Side-chain substitutions in a nanobody against a Halolamina BsuPI domain protein

The target was the intracellular proteinase inhibitor BsuPI domain-containing protein from Halolamina, possibly a single domain of it: MLETSLRSQRRDGALAFDLTVENRGDDPVELTFPDAQRLRVSLYPADADGEAAPIWRSDADRMFAQVLGSETIPAGESVTFSTAWKEPEPGEYHAVGEMTCQDRDVTAEETVLI

The starting nanobody, numbered sequentially along its chain, was: ELQLVESGGGLVQAGGSLTVSCAASGFTFHFYGLGWSRQAPGKERELVAYIKGGGSTKYEDTVKGRFTISRDNAKNTLYLQMNSLKPEDTAMYYCARRGPYNSNRFYWGQGTQVTVSG

Backbone model:
């Protein structure tokens, strides 16, 4: 059983995001990935629904090596993945953080006020 | 964690009505589009009704005018009111949550059985 959380923090003019994934089960969990990407964070205006386009995505101008991969989370352990919005604009946002794995919904959400 | 729990299924006579419900948790309910899919034995699962976070709806042609999808964002509950039921409506009915931003990915509950006799 995976527990997820997304936290945001201002840092040196940027807004940093940390997605933490905890394996609360008794067995290791393996997540598989189609490329080198692991984390995507998307921001939406606070009053938008999920049909709206995000105002920012962490992977917008990035390229990832096209290599299959995996991450194993041992029983009882956590992993954290991070990214940042380098020039954040003040406002209230709904943030969705997700791992880009192929076979599970590994997501967390956060209300962001900056 | 995402949870979708369907209820309200049962046996009903042809021409009758039934409401199924879905209790949702583990996500920001009003943000996501939601829907009902169904799967009869030996058939593919099909999405029969969909409601956006903003409240607009879409229906599969074979249920239009008979089924009504609705959501109560204060109670995190999705409903499907089914009227004028036919034997071909017999299926397992699943609550579904759509992924964000035009996603083609849905996440499903365990389903509730609806059986229409006669």
């Amino acid at each position: 059983m995976l527990e997820t959380s997304l936290r945001s923090q201002r840092r040196d003019g940027a807004l940093a995001f940390d997605l933490t994934v905890e394996n609360r089960g008794d067995d290791p969990v393996e997540l598989t990935f189609p490329d080198a990407q692991r984390l995507r964070v998307s921001l939406y205006p606070a009053d938008a629904d999920g049909e709206a386009a995000p105002i920012w995505r962490s992977d917008a101008d990035r390229m990832f090596a096209q290599v299959l991969g995996s991450e194993t989370i041992p029983a009882g352990e956590s992993v954290t993945f991070s990214t940042a919005w380098k020039e954040p604009e003040p406002g209230e946002y709904h943030a969705v953080g997700e791992m880009t794995c192929q076979d599970r919904d590994v997501t967390a959400e956060e209300t962001v006020l900056i | 964690e995402l949870q979708l729990v369907e209820s309200g299924g049962g046996l009903v006579q042809a021409g009758g009505s039934l409401t199924v419900s879905c209790a949702a948790s583990g996500f920001t309910f009003h943000f996501y589009g939601l829907g009902w899919s169904r799967q009869a034995p030996g058939k593919e699962r099909e999405l029969v009704a969909y409601i956006k976070g903003g409240g607009s709806t879409k229906y599969e042609d074979t249920v239009k005018g008979r089924f009504t999808i609705s959501r109560d964002n204060a109670k995190n509950t999705l409903y499907l009111q089914m009227n004028s039921l036919k034997p071909e409506d017999t299926a397992m009915y699943y609550c579904a949550r759509r992924g964000p931003y035009n996603s083609n990915r849905f996440y499903w509950g365990q389903g509730t059985q609806v059986t229409v006799s006669g």

All structures and binding outcomes here were predicted by computer, and none came from an experiment.

1. The first mutant carried F31->W in CDR1. F31 lay against target Y44, D49, G50, H94 and V96, with a backbone-to-backbone hydrogen bond to G50. The mutant ranked worse than the starting design, which remained the baseline. No reliable pose emerged, but the larger indole may have fitted poorly where a phenyl ring had sat.

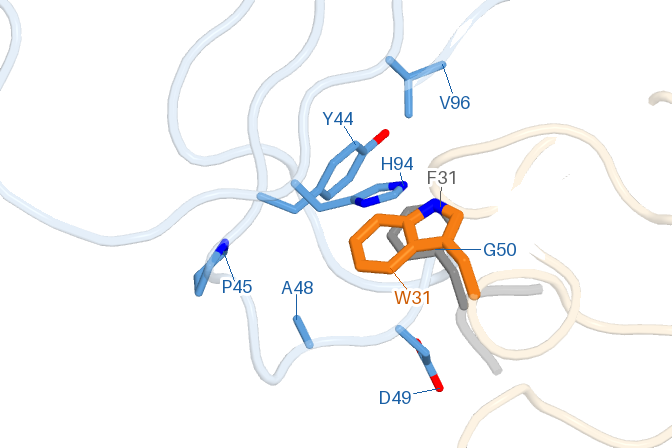
Binder F31->W, with the old side chain in gray, the new in orange, and target Y44, D49, G50, H94 and V96 in blue. Each close-up shows one of several predicted models, with close polar atoms joined by dashes; only those that persist from model to model count as bonds in the text.

2. Y107->K replaced a CDR3 tyrosine that rested on target D105. This mutant ranked worse and could not be placed with confidence. Although lysine can pair with aspartate, its charge apparently did not make up for the lost ring.

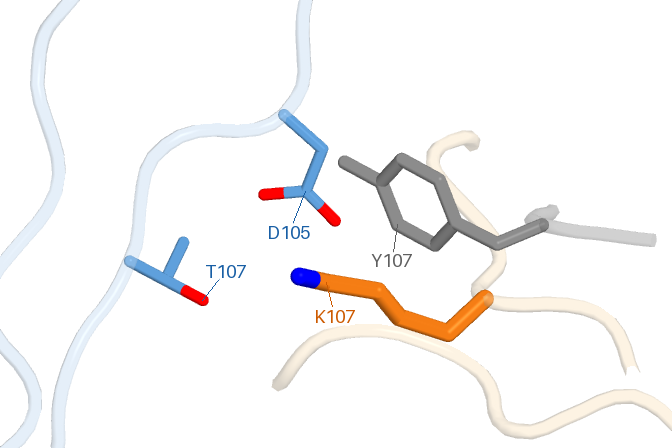
Binder Y107->K beside target D105 and T107.

3. F27->T and F31->N came together in CDR1, where F27 grazed target E109 and F31 filled the site around target Y44 and H94. The pair ranked far worse. The binding geometry was uncertain, and lost aromatic bulk at either position could have been responsible.

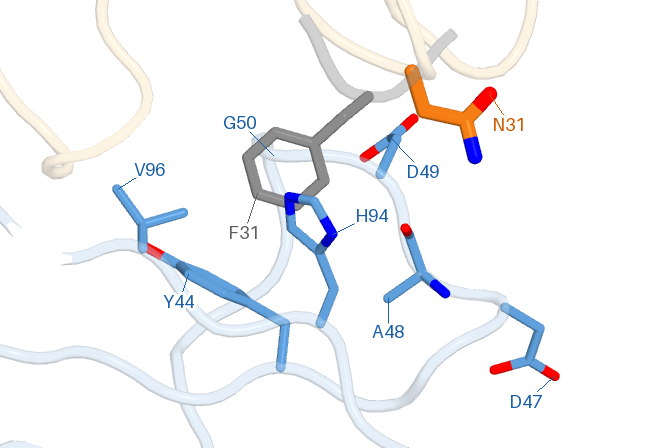
Binder F31->N, laid onto the earlier design's pose, near target Y44, H94 and V96.

4. In CDR3, R105->Y changed an arginine that hydrogen-bonded to the backbone of target Q102. The result ranked far worse, with no dependable pose. Arginine's reach and positive charge probably suited this loop, with its aspartates, better than a neutral ring did.

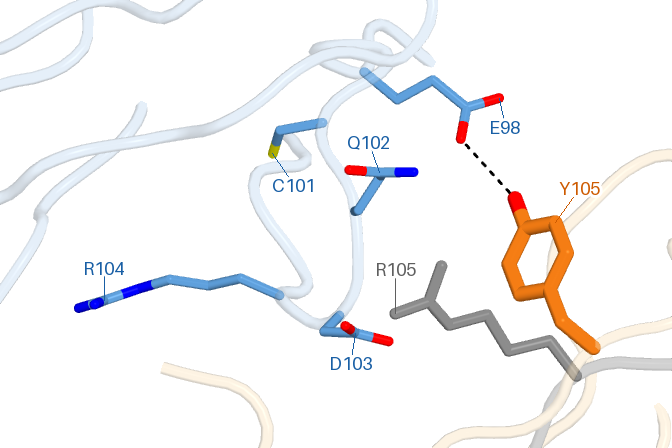
Binder R105->Y near target E98, Q102 and D103.

5. Y107->W enlarged the CDR3 ring lying on target D105. It ranked far better and became the baseline. The tryptophan packed against both R104 and D105 of the target, suggesting that a broad aromatic face covered this charged loop more fully.

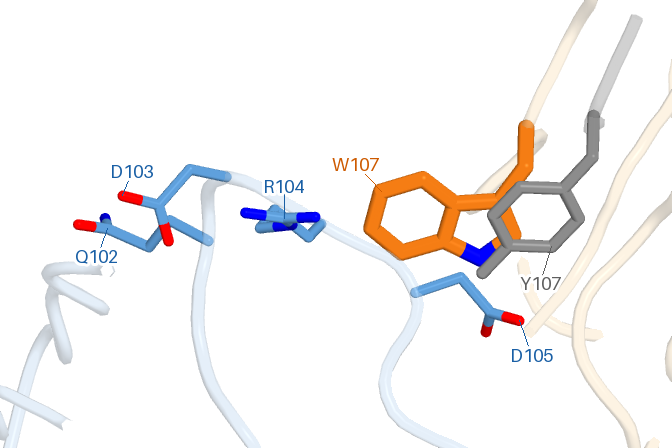
Binder Y107->W beside target Q102, D103, R104 and D105.

6. Y50->N shortened a CDR2 residue that hydrogen-bonded to target E51. Against the new baseline, it ranked worse. Asparagine made no lasting contact with the target: it can donate hydrogen bonds, but was probably too short to reach the carboxylate.

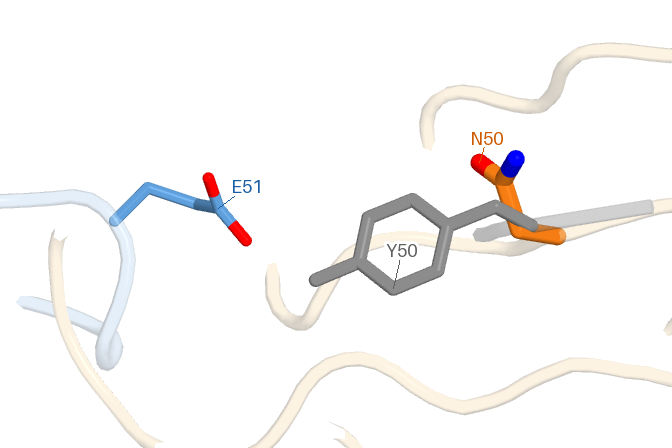
Binder Y50->N with target E51.

7. Y32->W altered a CDR1 tyrosine that packed against target E109 and hydrogen-bonded to it. The mutant ranked better and was carried forward. W32 kept both interactions and also reached target V96, while binder Y50 gained packing against target E51. The indole likely helped by covering a hydrophobic strand residue while still offering a hydrogen-bond donor.

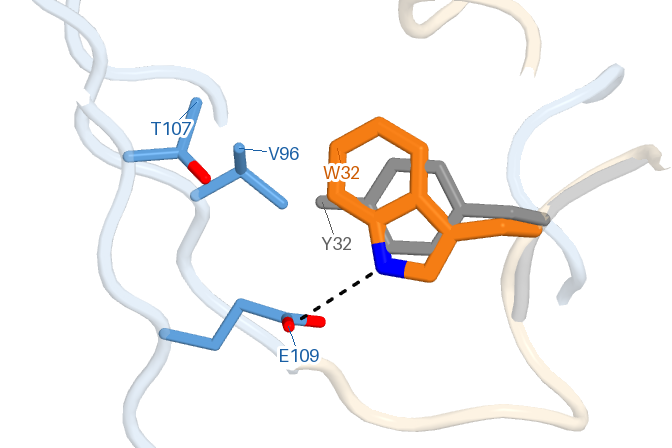
Binder Y32->W near target V96, T107 and E109.

8. R98->K exchanged one basic residue for another in CDR3, where the arginine formed a salt bridge with target E51. The ranking was essentially unchanged, and the baseline kept R98. Lysine only brushed E51, so this bridge seemed dispensable, at least while the positive charge remained.

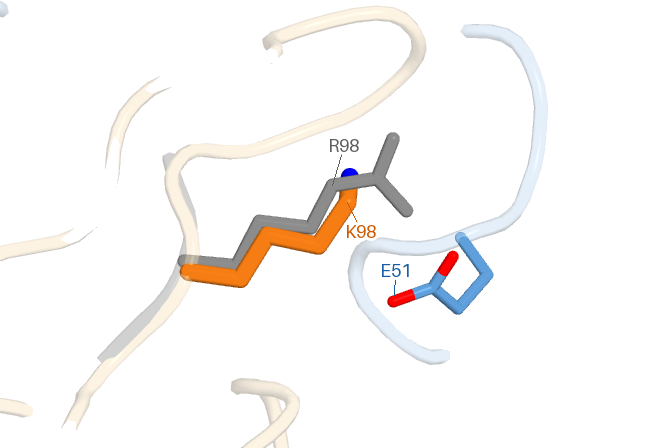
Binder R98->K with target E51.

9. F27->V and T28->N changed neighbors in CDR1. F27 skimmed target E109, while T28 leaned on target H94 and hydrogen-bonded to E109 through backbone and side chain. Together they ranked worse. V27 still skimmed E109; N28 gained a hydrogen bond to H94 but lost the side-chain bond to E109. Binder W32 picked up target T107, and binder Y50 stopped packing against target E51. These mixed changes did not single out a cause.

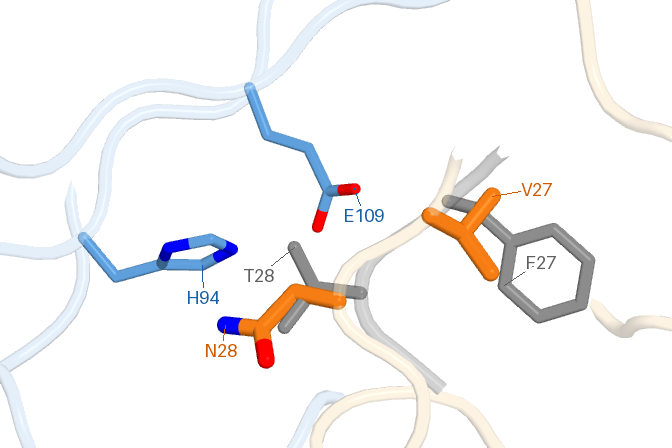
Binder T28->N and F27->V near target H94 and E109.

10. P100->V replaced a CDR3 proline in faint contact with target Y44, G50 and E98. It ranked about level with the baseline and was not kept. Valine packed against target V96, but that added contact brought no evident benefit.

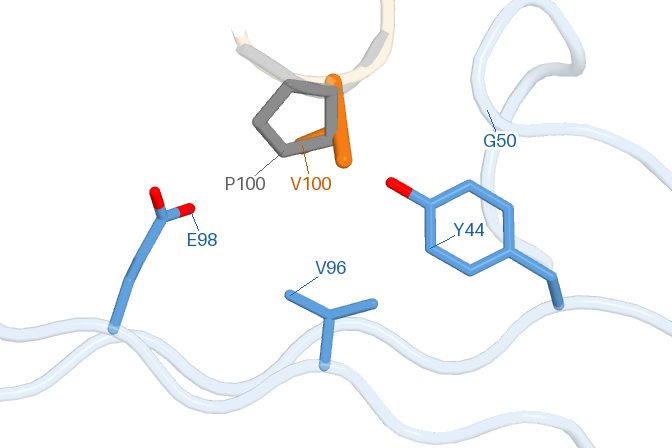
Binder P100->V among target Y44, G50, V96 and E98.

11. F31->P and W107->R removed the binder's rings from the target's Y44 site and from its D103, R104 and D105 loop, where W107 by now also hydrogen-bonded to D105. This mutant ranked far worse, and its placement was unresolved. Either substitution could have hurt, with proline possibly distorting CDR1 as well.

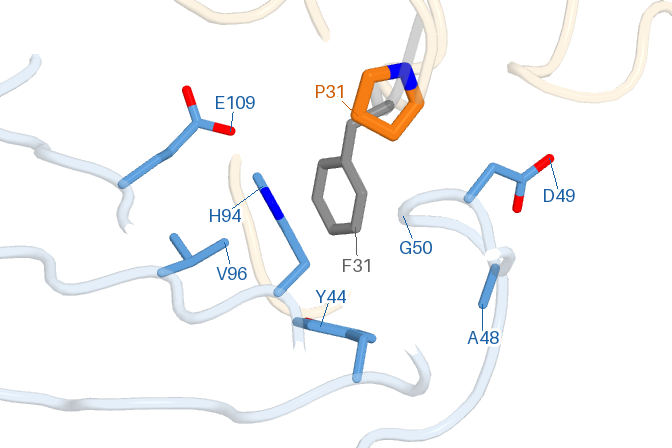
Binder F31->P, laid onto the earlier design's pose, near target Y44, G50 and H94.

12. R97->L put a hydrophobic residue in place of the CDR3 arginine that formed a salt bridge with target D105. It ranked far worse. No trustworthy complex was obtained, but leucine cannot pair with a carboxylate, so losing the bridge was a plausible cause.

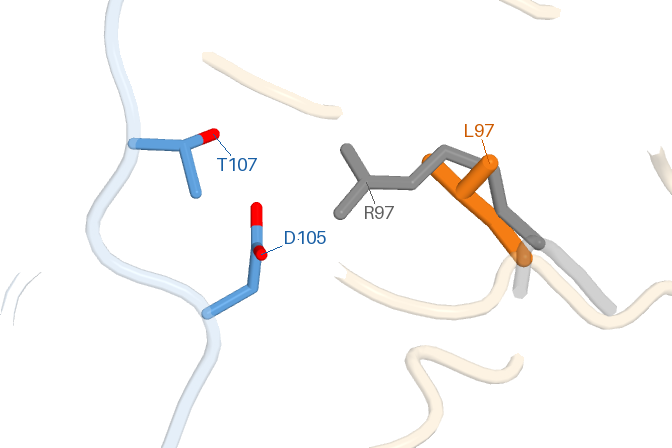
Binder R97->L, laid onto the earlier design's pose, beside target D105 and T107.

13. G53->F added a ring to a CDR2 position that hardly met target D49. The mutant ranked far worse. Phenylalanine packed against D49, but the backbone hydrogen bond from binder G54 to D49 disappeared. Glycine may have allowed a loop shape that side chains disturbed.

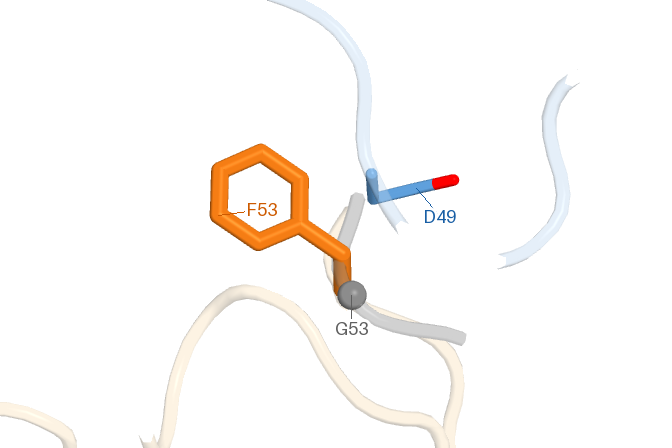
Binder G53->F with target D49.

14. G53->S, at the glycine beside target D49, was combined with W107->Y, at the ring covering target D103 to D105. The combination ranked far worse. S53 packed against D49, and Y107 against D105 alone. The binder lost its G54 hydrogen bond and R97 salt bridge, and its F31 traded target V96 for A48. Mutants 5 and 13 suggested that both substitutions could have contributed.

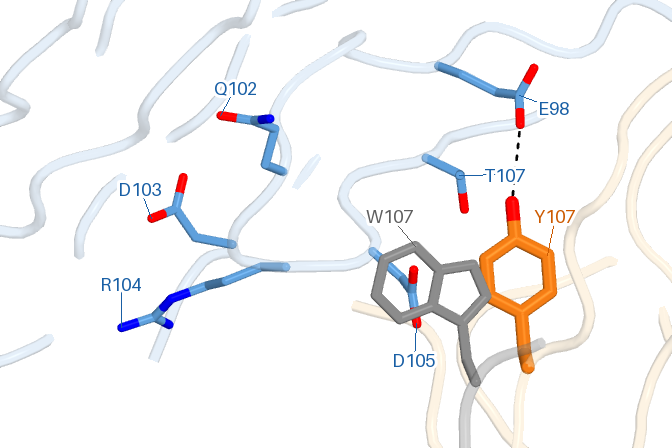
Binder W107->Y near target D103, R104 and D105.

15. G53->R and G54->H replaced adjacent CDR2 glycines, the first grazing target D49 and the second bonding to it through the backbone. This design ranked far worse. R53 hydrogen-bonded to the backbone of target A46 and A48 and lay along D47 to D49, while H54 made only glancing contact. Binder F31 lost target D49 and V96, and binder R97 lost its bridge, so the local gains probably came at the cost of the wider fit.

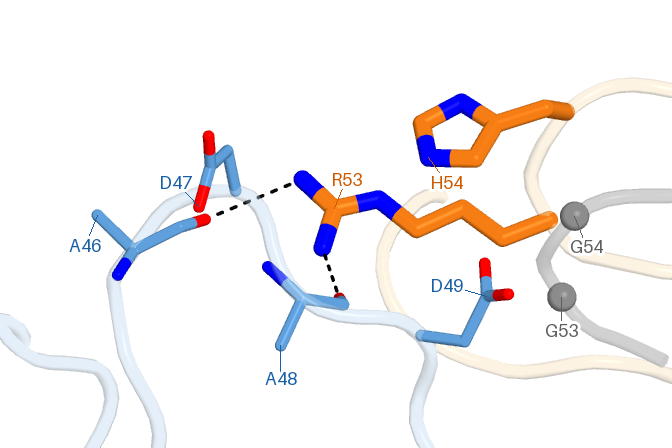
Binder G53->R and G54->H beside target A46, D47, A48 and D49.

16. F31->I put a branched aliphatic side chain where the binder's ring met target Y44, H94, V96 and the G50 loop. It ranked far worse and gave no convincing pose. Hydrophobicity alone seemed insufficient; taken with mutant 1, this pointed to a preference for phenylalanine's size and flat shape.

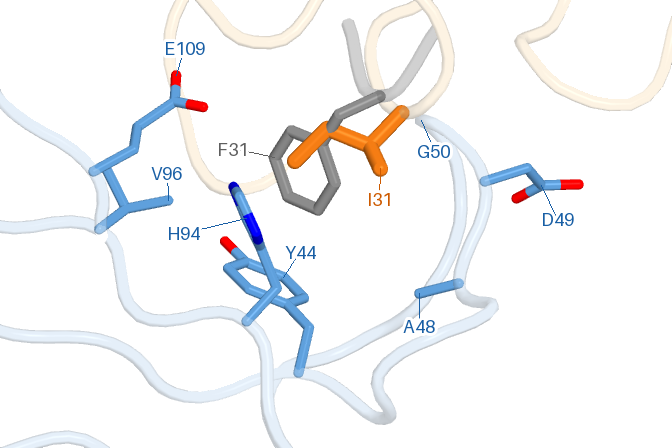
Binder F31->I among target Y44, G50, H94 and V96.

17. Y50->R introduced a positive charge at the CDR2 tyrosine that both packed against and hydrogen-bonded to target E51. The substitution ranked worse. Despite its complementary charge, arginine found no stable target partner. As with asparagine, what was missing may have been a rigid ring holding the donor in place.

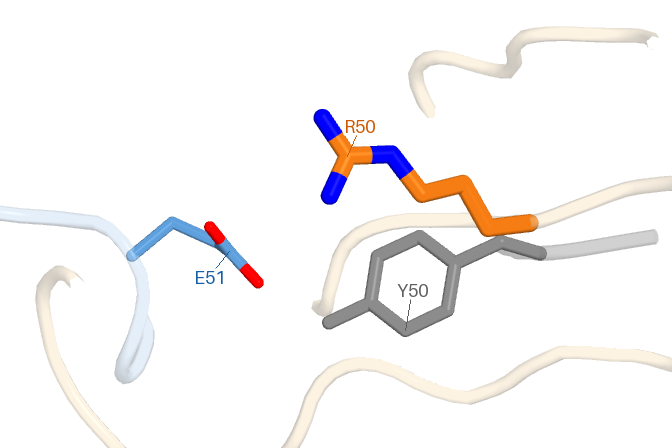
Binder Y50->R with target E51.

18. K52->R changed a CDR2 lysine resting on target E51, and P100->L changed the CDR3 proline lightly touching target Y44, G50 and E98. The mutant ranked better and became the baseline. R52 kept the packing and formed salt bridges with target D49 and E51, while L100 lay against target Y44 and V96. Binder F31 and R98 also gained packing against target A48 and E51, respectively. Charge pairing and fuller hydrophobic coverage were both plausible reasons, but neither substitution was tested alone.

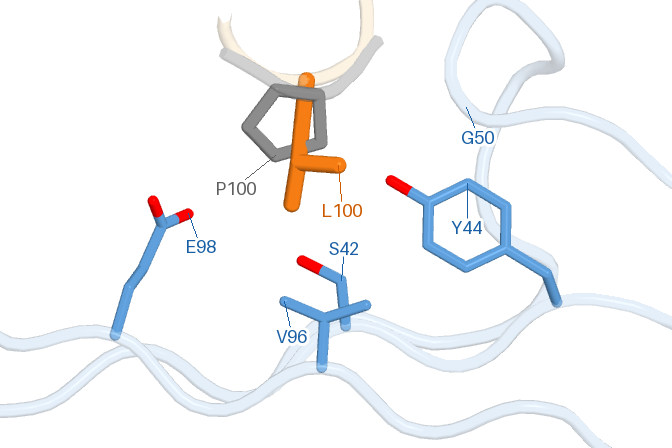
Binder P100->L near target S42, Y44, G50, V96 and E98.

The best design overall carried Y32->W, K52->R, P100->L and Y107->W. It ranked far better than the start and had a confidently predicted interface.

Its sequence was: ELQLVESGGGLVQAGGSLTVSCAASGFTFHFWGLGWSRQAPGKERELVAYIRGGGSTKYEDTVKGRFTISRDNAKNTLYLQMNSLKPEDTAMYYCARRGLYNSNRFWWGQGTQVTVSG

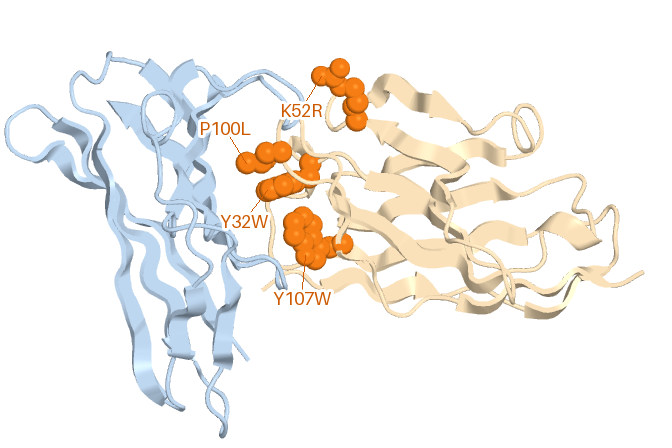
The whole final complex, with the target in pale blue, the binder in pale orange, and side chains differing from the start as orange spheres.

For this target, the predictions favored a binder that covered the strand residues Y44, H94 and V96 and offered donors or positive charges to the surrounding acids. On the binder, coverage meant phenylalanine at 31 and tryptophan at 32, with W32 and T28 also hydrogen-bonding to target E109. Leucine at 100 and arginine at 52 were favored as a pair. Along the target's Q102 to D105 loop, the preferred binder residues were tryptophan at 107, the largest single gain, and arginines at 97 and 105. At target D49 and E51, they were tyrosine at 50 and an undisturbed G53 and G54.

The predictions disfavored reshaping binder F31, giving G53 a side chain, removing the charge of R97 or R105, and trading the rings at 50 or 107 for basic residues merely because an acid lay nearby. Added contacts tended to improve predicted binding only when the existing ones survived.